Substitutions in a minibinder against a FeoA family protein

The target is a FeoA family protein from Desulfosporosinus.

Target sequence: MTILPVPLTTLKLGEKSNVVHLDVKGLLRRRILDLGIVPGTALTCIGKAPAGDPIAYLVRDTVIALRSEDASLIYMNSTLL

Starting binder sequence: QSRYGNAFASKDANGRLLLAGNELPSAAEQQAAVEILRERLRRRGLTNVRAYAEEEEDENGDPYVVIYYYDEDEDDDDGVAIPTVFARQ

Computed backbone of the complex, before any changes:
Amino acid sequence: MTILPVPLTTLKLGEKSNVVHLDVKGLLRRRILDLGIVPGTALTCIGKAPAGDPIAYLVRDTVIALRSEDASLIYMNSTLL
Amino acid sequence: QSRYGNAFASKDANGRLLLAGNELPSAAEQQAAVEILRERLRRRGLTNVRAYAEEEEDENGDPYVVIYYYDEDEDDDDGVAIPTVFARQ
């Protein structure tokens, strides 16, 4: 079974998984929560800039782009959907 | 400047892309996000797309950046063409 969550940055293009834990802080955390990104929420990686930042994710109807350092603070189920 | 980027955009049929972070994105980051969005739309067959970044404020007055786009071909008939989005062009 899923045992260790992995950073969101581990998701490759087209991969989808569920949020396990949010380690983001401050206003970014509030904004993530306001978008409805909570444990259980599905995120799909839909694009990555050539330099590796930012990385775009689909959550429901919204696309959000995060710097890799911020995305690495969102932990995902290691089992893909 | 606020400590944060953004987390709010109207989710809508226009497929906005939000740049989130504790700091406002640089011009280079904004351009990179625009290109990610254009590539996604290109793969969906939308090749006549205009996209641009806009700074907005959340309900607390903290600024954030959202990337809007629209398909100039107007195959959608719901009229969400978004004159309000064009006000900054």

All structures and binding changes described here are computed predictions, not experimental observations.

1. True or false: I36P makes the binder a weaker predicted binder of the target. Prediction: True, it becomes weaker. In the starting sequence, our working design, I36 sits in the binder's first helix and packs against target G47, K48, A49, P54 and A56. The variant cannot be placed on the target with confidence. Proline probably both disturbs the helix and covers this patch less well. I36 stays.

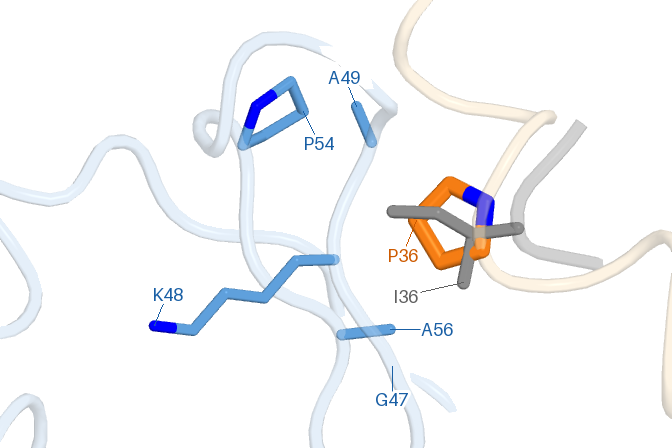
Binder substitution I36P near target G47, K48, A49, P54 and A56, with the old side chain gray, the new one orange and target residues blue. Dashes in these pictures mark polar contacts in a single prediction; a bond that most other predictions lack is treated as absent in the text.

2. Is A7G/E23K/E29A expected to increase affinity for the target? Prediction: No, a decrease is expected. Binder loop residue A7 rests against target R31, the backbone of E23 hydrogen-bonds to target R67, and helix residue E29 forms a salt bridge with that same arginine. The variant's binding mode is uncertain. Removing two acids and adding a lysine near R67 plausibly hurts, but the three effects cannot be separated. None is kept.

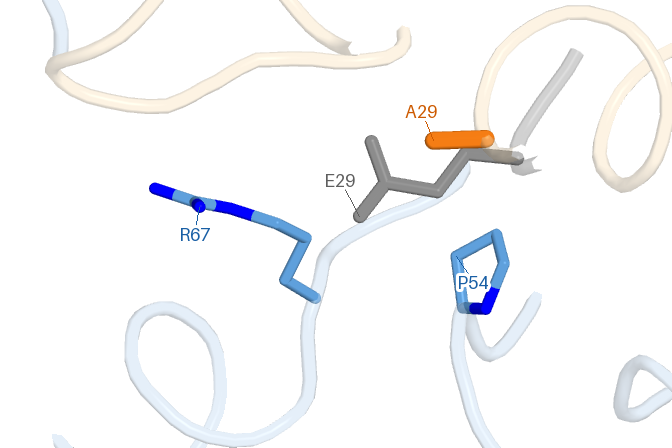
Binder substitution E29A with target P54 and R67.

3. A basic question: what does P25I do to predicted affinity? Prediction: It reduces it. P25 lies in a binder loop and only grazes target R67, so its own contacts do not explain why the variant finds no reliable placement. Perhaps the rigid proline steadies the neighboring E23 and L24, whose backbones hydrogen-bond to R67. The proline remains.

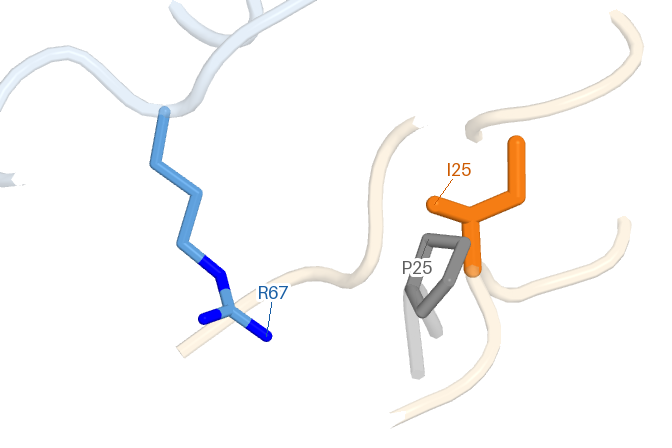
Binder substitution P25I beside target R67.

4. How, does A20R/P63I change modelled binding? Prediction: It erodes it. Binder loop residue A20 packs against target I64 and shares a backbone hydrogen bond with A65, while P63, in the binder's third strand, hydrogen-bonds through its backbone to target R31. No dependable complex emerges. A charged arginine may suit the nonpolar surface at I64 poorly, or losing the proline may reshape the backbone near R31. Both substitutions are dropped.

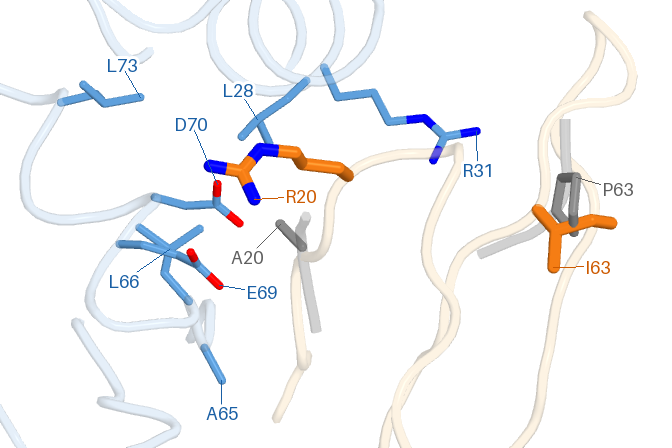
Binder substitutions A20R/P63I laid onto the earlier design's pose, with target residues including L28, R31, A65 and L66.

5. Does R43Q render the binder less effective at binding in the model? Prediction: No, it is about equally effective. R43, in the binder's first helix, just brushes target I46. The glutamine makes no lasting contact, and the binder settles into a shifted position. This peripheral arginine seems to contribute little here, and the working design is unchanged.

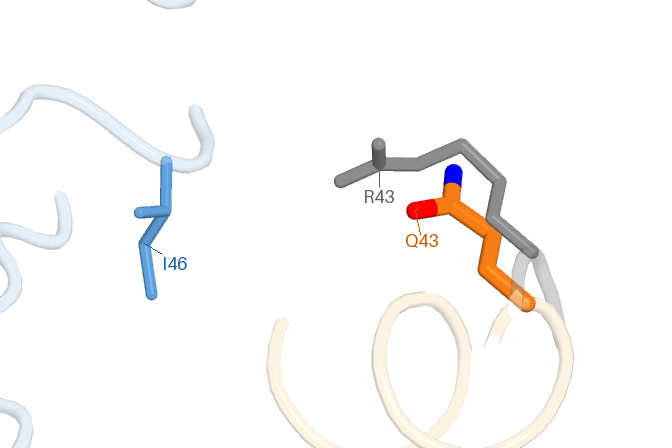
Binder substitution R43Q near target I46.

6. True or false: R40Y weakens predicted binding. Prediction: False, it strengthens it. Binder helix residue R40 packs against I46 on a target strand, and the tyrosine does the same. Elsewhere, binder N22 stops packing against target L28. The gain thus comes without a new partner for position 40; a likely reading is that a flat aromatic ring covers isoleucine better than a flexible, charged chain does. R40Y enters the working design.

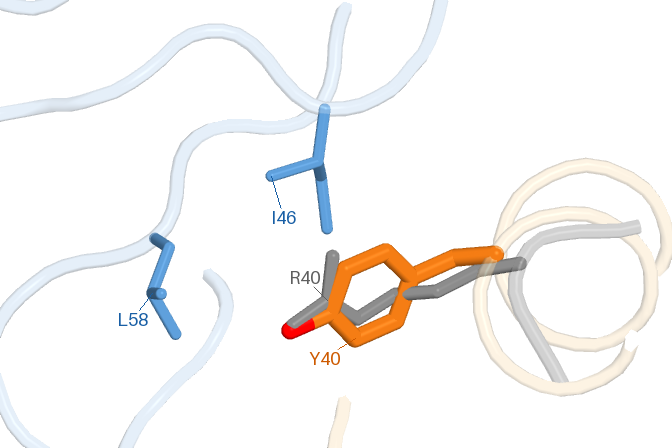
Binder substitution R40Y with target I46 and L58.

7. Should we expect I36L to increase affinity? Prediction: No, little change is expected. In the working design, I36 lies against target G47, K48, A49 and P54. Leucine keeps these contacts and also reaches I55 and A56. The two side chains match in size and hydrophobicity, which seems to matter more than touching additional residues. We keep the isoleucine.

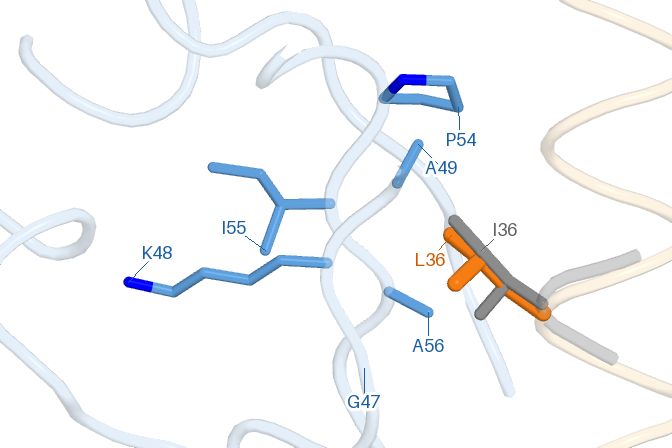
Binder substitution I36L against target G47, K48, A49, P54, I55 and A56.

8. What does D58R do to computed affinity for the target? Prediction: It lowers it. D58, in the binder's second strand, forms salt bridges with R30 and R31 on a target helix. With arginine there, the model is unsure where the binder sits. Reversing the charge presumably turns attraction to those arginines into repulsion, so D58 is retained.

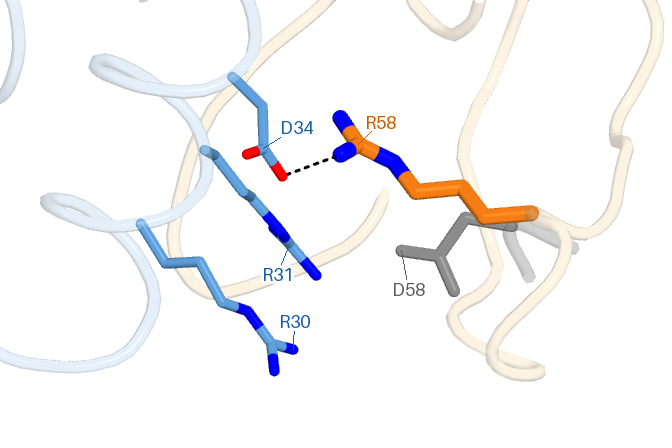
Binder substitution D58R with target R30, R31 and D34.

9. Briefly, how does R16K/A33H change predicted binding? Prediction: It weakens it. R16, in the binder's first strand, lightly touches target T62 and V63, and helix residue A33 lightly touches target P54 and A65. The variant has no well-defined position on the target. Since lysine preserves the charge at 16, crowding by the histidine ring is the more natural suspect, though the pair does not prove it. Neither is adopted.

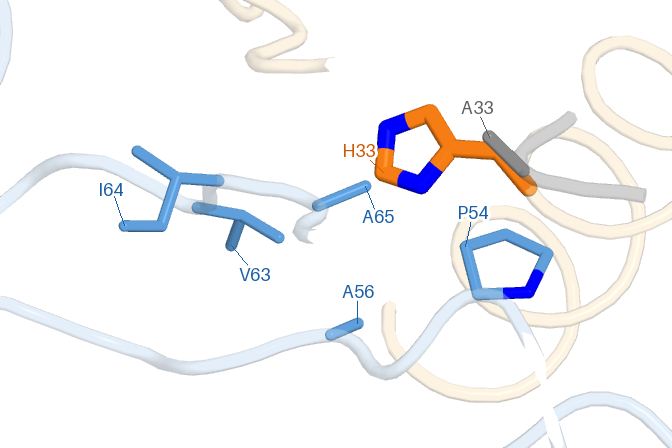
Binder substitution A33H near target P54, A56, V63, I64 and A65.

10. Does I36E make the binder less effective in the model? Prediction: Yes, much less effective. The isoleucine's packing against target G47, K48, A49 and P54 gives way to an uncertain complex. Target K48 might look like a partner for glutamate, but a nearby lysine does not guarantee a salt bridge. More likely, the substitution forces a charge onto a patch that favors nonpolar contact. It is set aside.

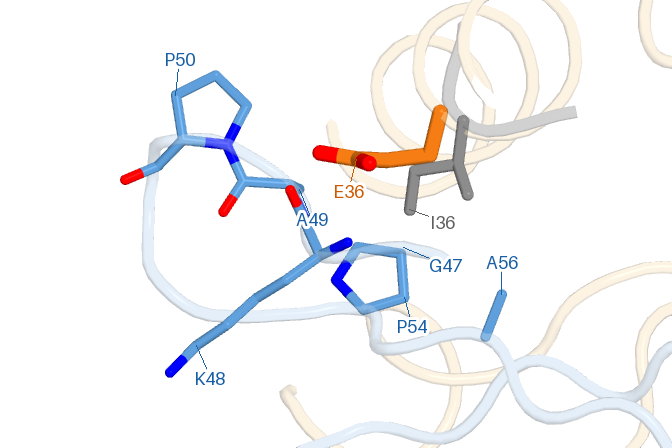
Binder substitution I36E laid onto the earlier design's pose, with target G47, K48, A49, P50, P54 and A56.

11. True or false: S26R/I36Y/D58Y gives a weaker predicted binder. Prediction: True, and far weaker. In the working design, loop residue S26 skims target R67, I36 fills the patch beside target P54, and D58 pairs with target R30 and R31. The variant cannot be docked reliably. It puts a positive charge near R67, adds bulk at 36 and removes the acid at 58, and any of these could contribute. All three are discarded.

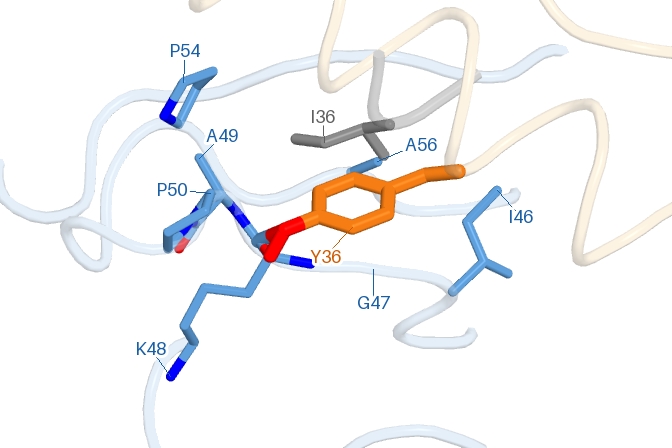
Binder substitution I36Y among target I46, G47, K48, A49, P50, P54 and A56.

12. Is R16N/L18Y/N22M expected to raise affinity? Prediction: No, it is expected to fall. Binder R16 has only glancing contact with target T62 and V63. L18 packs against target T62, V63 and I64, and its backbone hydrogen-bonds to V63 and A65, pairing a binder strand with a target strand. Loop residue N22 hydrogen-bonds to the backbone of target K25, L27 and L28. The variant's placement is doubtful. Tyrosine may crowd the strand pairing, and methionine lacks asparagine's hydrogen-bonding amide, but neither effect is isolated. The working design stands.

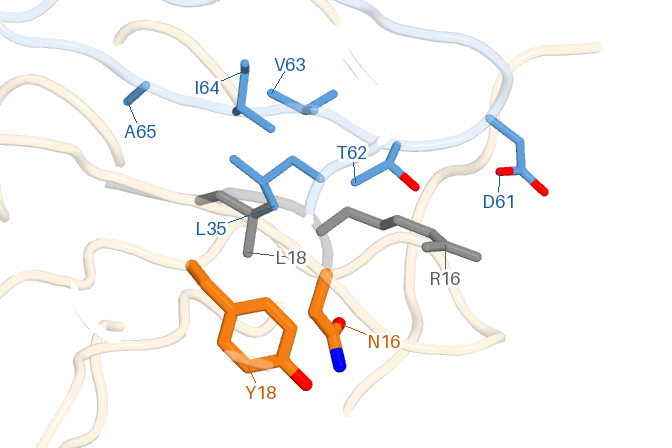
Binder substitutions L18Y/R16N with target L35, D61, T62, V63, I64 and A65.

13. And what does I36Q do to modelled affinity? Prediction: It reduces it sharply. Where isoleucine packs against target G47, K48, A49 and P54, glutamine yields no trustworthy arrangement. Glutamine is neutral, so charge alone probably does not explain the result with glutamate. Together with the tolerated leucine, these variants suggest that the site favors a medium-sized aliphatic side chain. I36 stays.

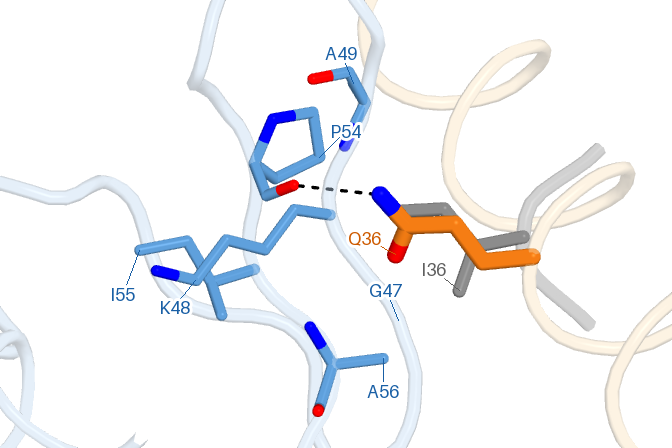
Binder substitution I36Q with target G47, K48, A49, P54, I55 and A56.

14. How does L19S/A33Q alter computed binding? Prediction: It erodes it severely. L19, in the binder's first strand, packs against target A65, and A33 sits at the edge of contact with target P54 and A65. The model cannot settle on a complex. Both substitutions bring polar groups to the same nonpolar area, which may explain the loss, although their shares are unknown. Neither is carried forward.

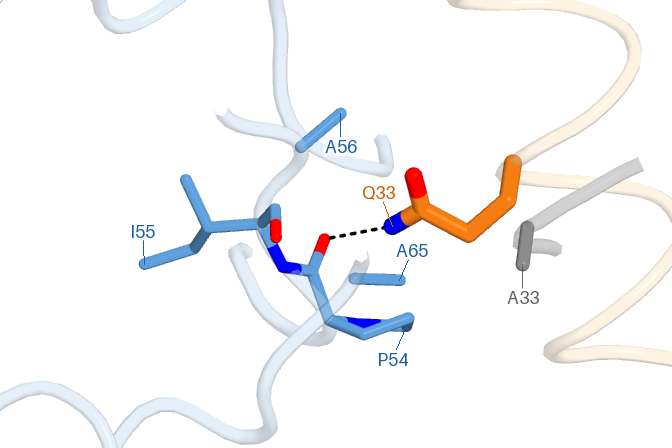
Binder substitution A33Q near target P54, I55, A56 and A65.

15. Does N14S/A20L render the binder less effective in the model? Prediction: No, far more effective. Binder strand position 14 makes no persistent target contact with either side chain. In the working design, A20 only skirts target L28, A65, L66, R67 and D70. In the variant the binder shifts, and L20 packs against target I64 and L66 while forming the backbone hydrogen bond to A65 that A20 made in the starting design. Leucine plausibly fills nonpolar space and secures the end of the paired strand, though it is not tested apart from N14S. Both join the working design.

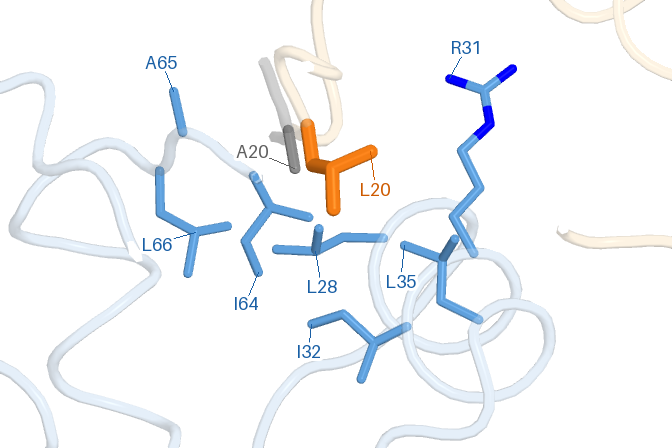
Binder substitution A20L among target L28, R31, I32, L35, I64, A65 and L66.

16. True or false: L19Q/A33K/Y64V weakens predicted binding. Prediction: True, by a wide margin. Binder L19 now just touches target A65, A33 stays close to target P54 and A65, and Y64, in the binder's third strand, lies against target R31. No convincing placement is found. As with L19S/A33Q, positions 19 and 33 turn polar together, which may be the common cause, but the loss of the tyrosine ring could also matter. The variant is not kept.

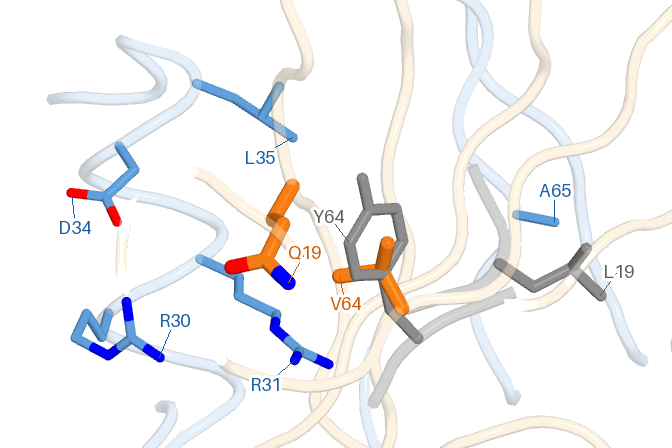
Binder substitutions L19Q/Y64V laid onto the earlier design's pose, with target R30, R31, D34, L35 and A65.

17. Is G5A/Y64E/R88A expected to increase affinity? Prediction: No, it should stay about the same. Binder loop positions 5 and 88 have no stable target contact before or after. At 64, packing against target R31 is exchanged for a salt bridge to it. Binder L18 gains packing on target T62, L20 gains it on L35, and N60 hydrogen-bonds to R30. However, binder D58 loses its salt bridge to R30, and D62 loses both its packing on L27 and its backbone hydrogen bond to R31. Gains and losses appear to cancel, and the working design is left as it is.

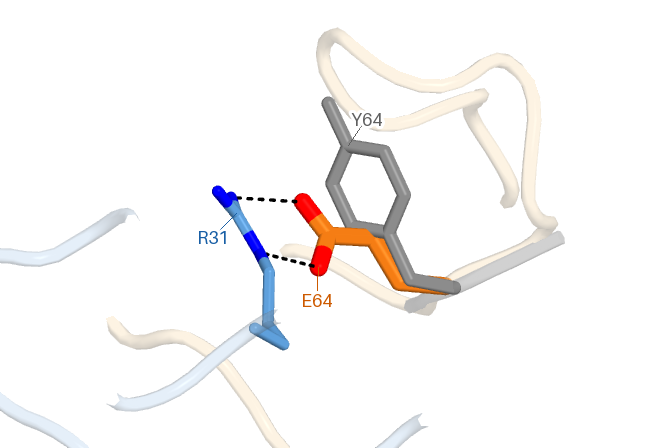
Binder substitution Y64E beside target R31.

18. What does L20A/I36R do to predicted affinity? Prediction: It reduces it greatly. Binder L20 packs against target I64 and L66 and hydrogen-bonds to the backbone of A65, while I36 covers target G47, K48, A49 and P54. The variant's position cannot be established. Shrinking 20 and charging 36 probably undermines both nonpolar anchors, in line with earlier variants, but we cannot apportion the loss. L20 and I36 remain.

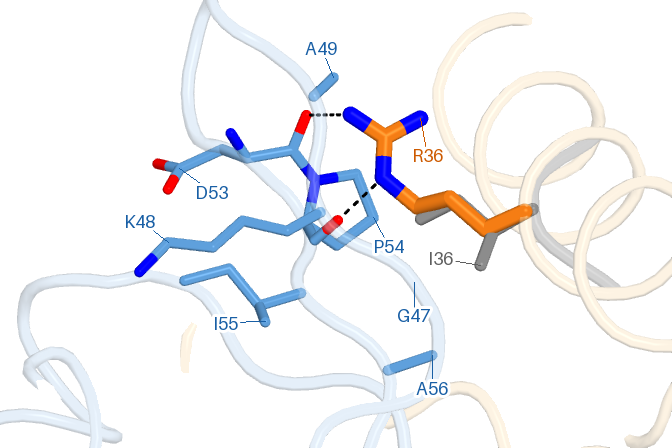
Binder substitution I36R with target G47, K48, A49, D53, P54, I55 and A56.

19. How, briefly, does L19F/G21S/N60D change modelled binding? Prediction: It boosts it. Where binder L19 only grazes target A65, F19 packs against P54, A65 and R67. Loop position 21 keeps its faint contacts with target L28, R31, R67 and D70. In another binder loop, N60 scarcely meets target R30, whereas D60 forms a salt bridge with it. Binder L17 gains packing on target A65 and N22 on L28, and L20 trades L66 for L35. The broader ring and the complementary charge are both plausible contributors, though neither is tested alone. All three substitutions are kept.

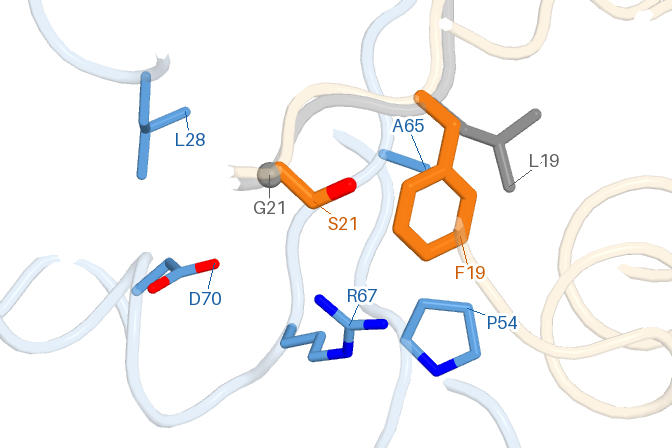
Binder substitutions G21S/L19F with target L28, P54, A65, R67 and D70.

The best design overall carries N14S/L19F/A20L/G21S/R40Y/N60D. It is predicted to bind far better than the starting design, and its interface is modelled with confidence.

Final binder sequence: QSRYGNAFASKDASGRLLFLSNELPSAAEQQAAVEILREYLRRRGLTNVRAYAEEEEDEDGDPYVVIYYYDEDEDDDDGVAIPTVFARQ

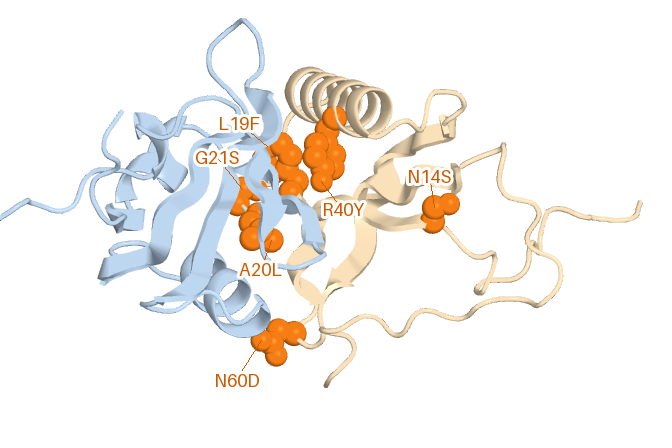
The whole final complex, with the target pale blue, the binder pale orange and the side chains that differ from the start as orange spheres.

What, then, does this target want from a binder? The predictions favor a hydrophobic segment at binder positions 17 to 20, paired with the target strand through backbone hydrogen bonds to V63 and A65. L17 lies along that strand, L18 and L20 reach target L35, and F19 spans target P54, A65 and R67. On the binder's first helix, they favor isoleucine or leucine at 36 for the patch formed by target G47 to A49 and P54, small alanines at 32 and 33, and tyrosine at 40 over target I46.

Around this nonpolar center, the predictions favor acids facing the target's arginines: binder E29 for R67, D58 for R31, and D60 and D62 for R30. Binder N22 adds hydrogen bonds to the target backbone at L27 and L28, and position 64 appears to accept either tyrosine or glutamate against R31.

The predictions argue most directly against proline or polar side chains at binder position 36, a positive charge at 58, and replacing P25 with isoleucine. With less certainty, because the substitutions come in combinations, they also disfavor polar residues at 19, arginine at 20, larger polar residues at 33, tyrosine at 18 or 36, and removing the acid at 29.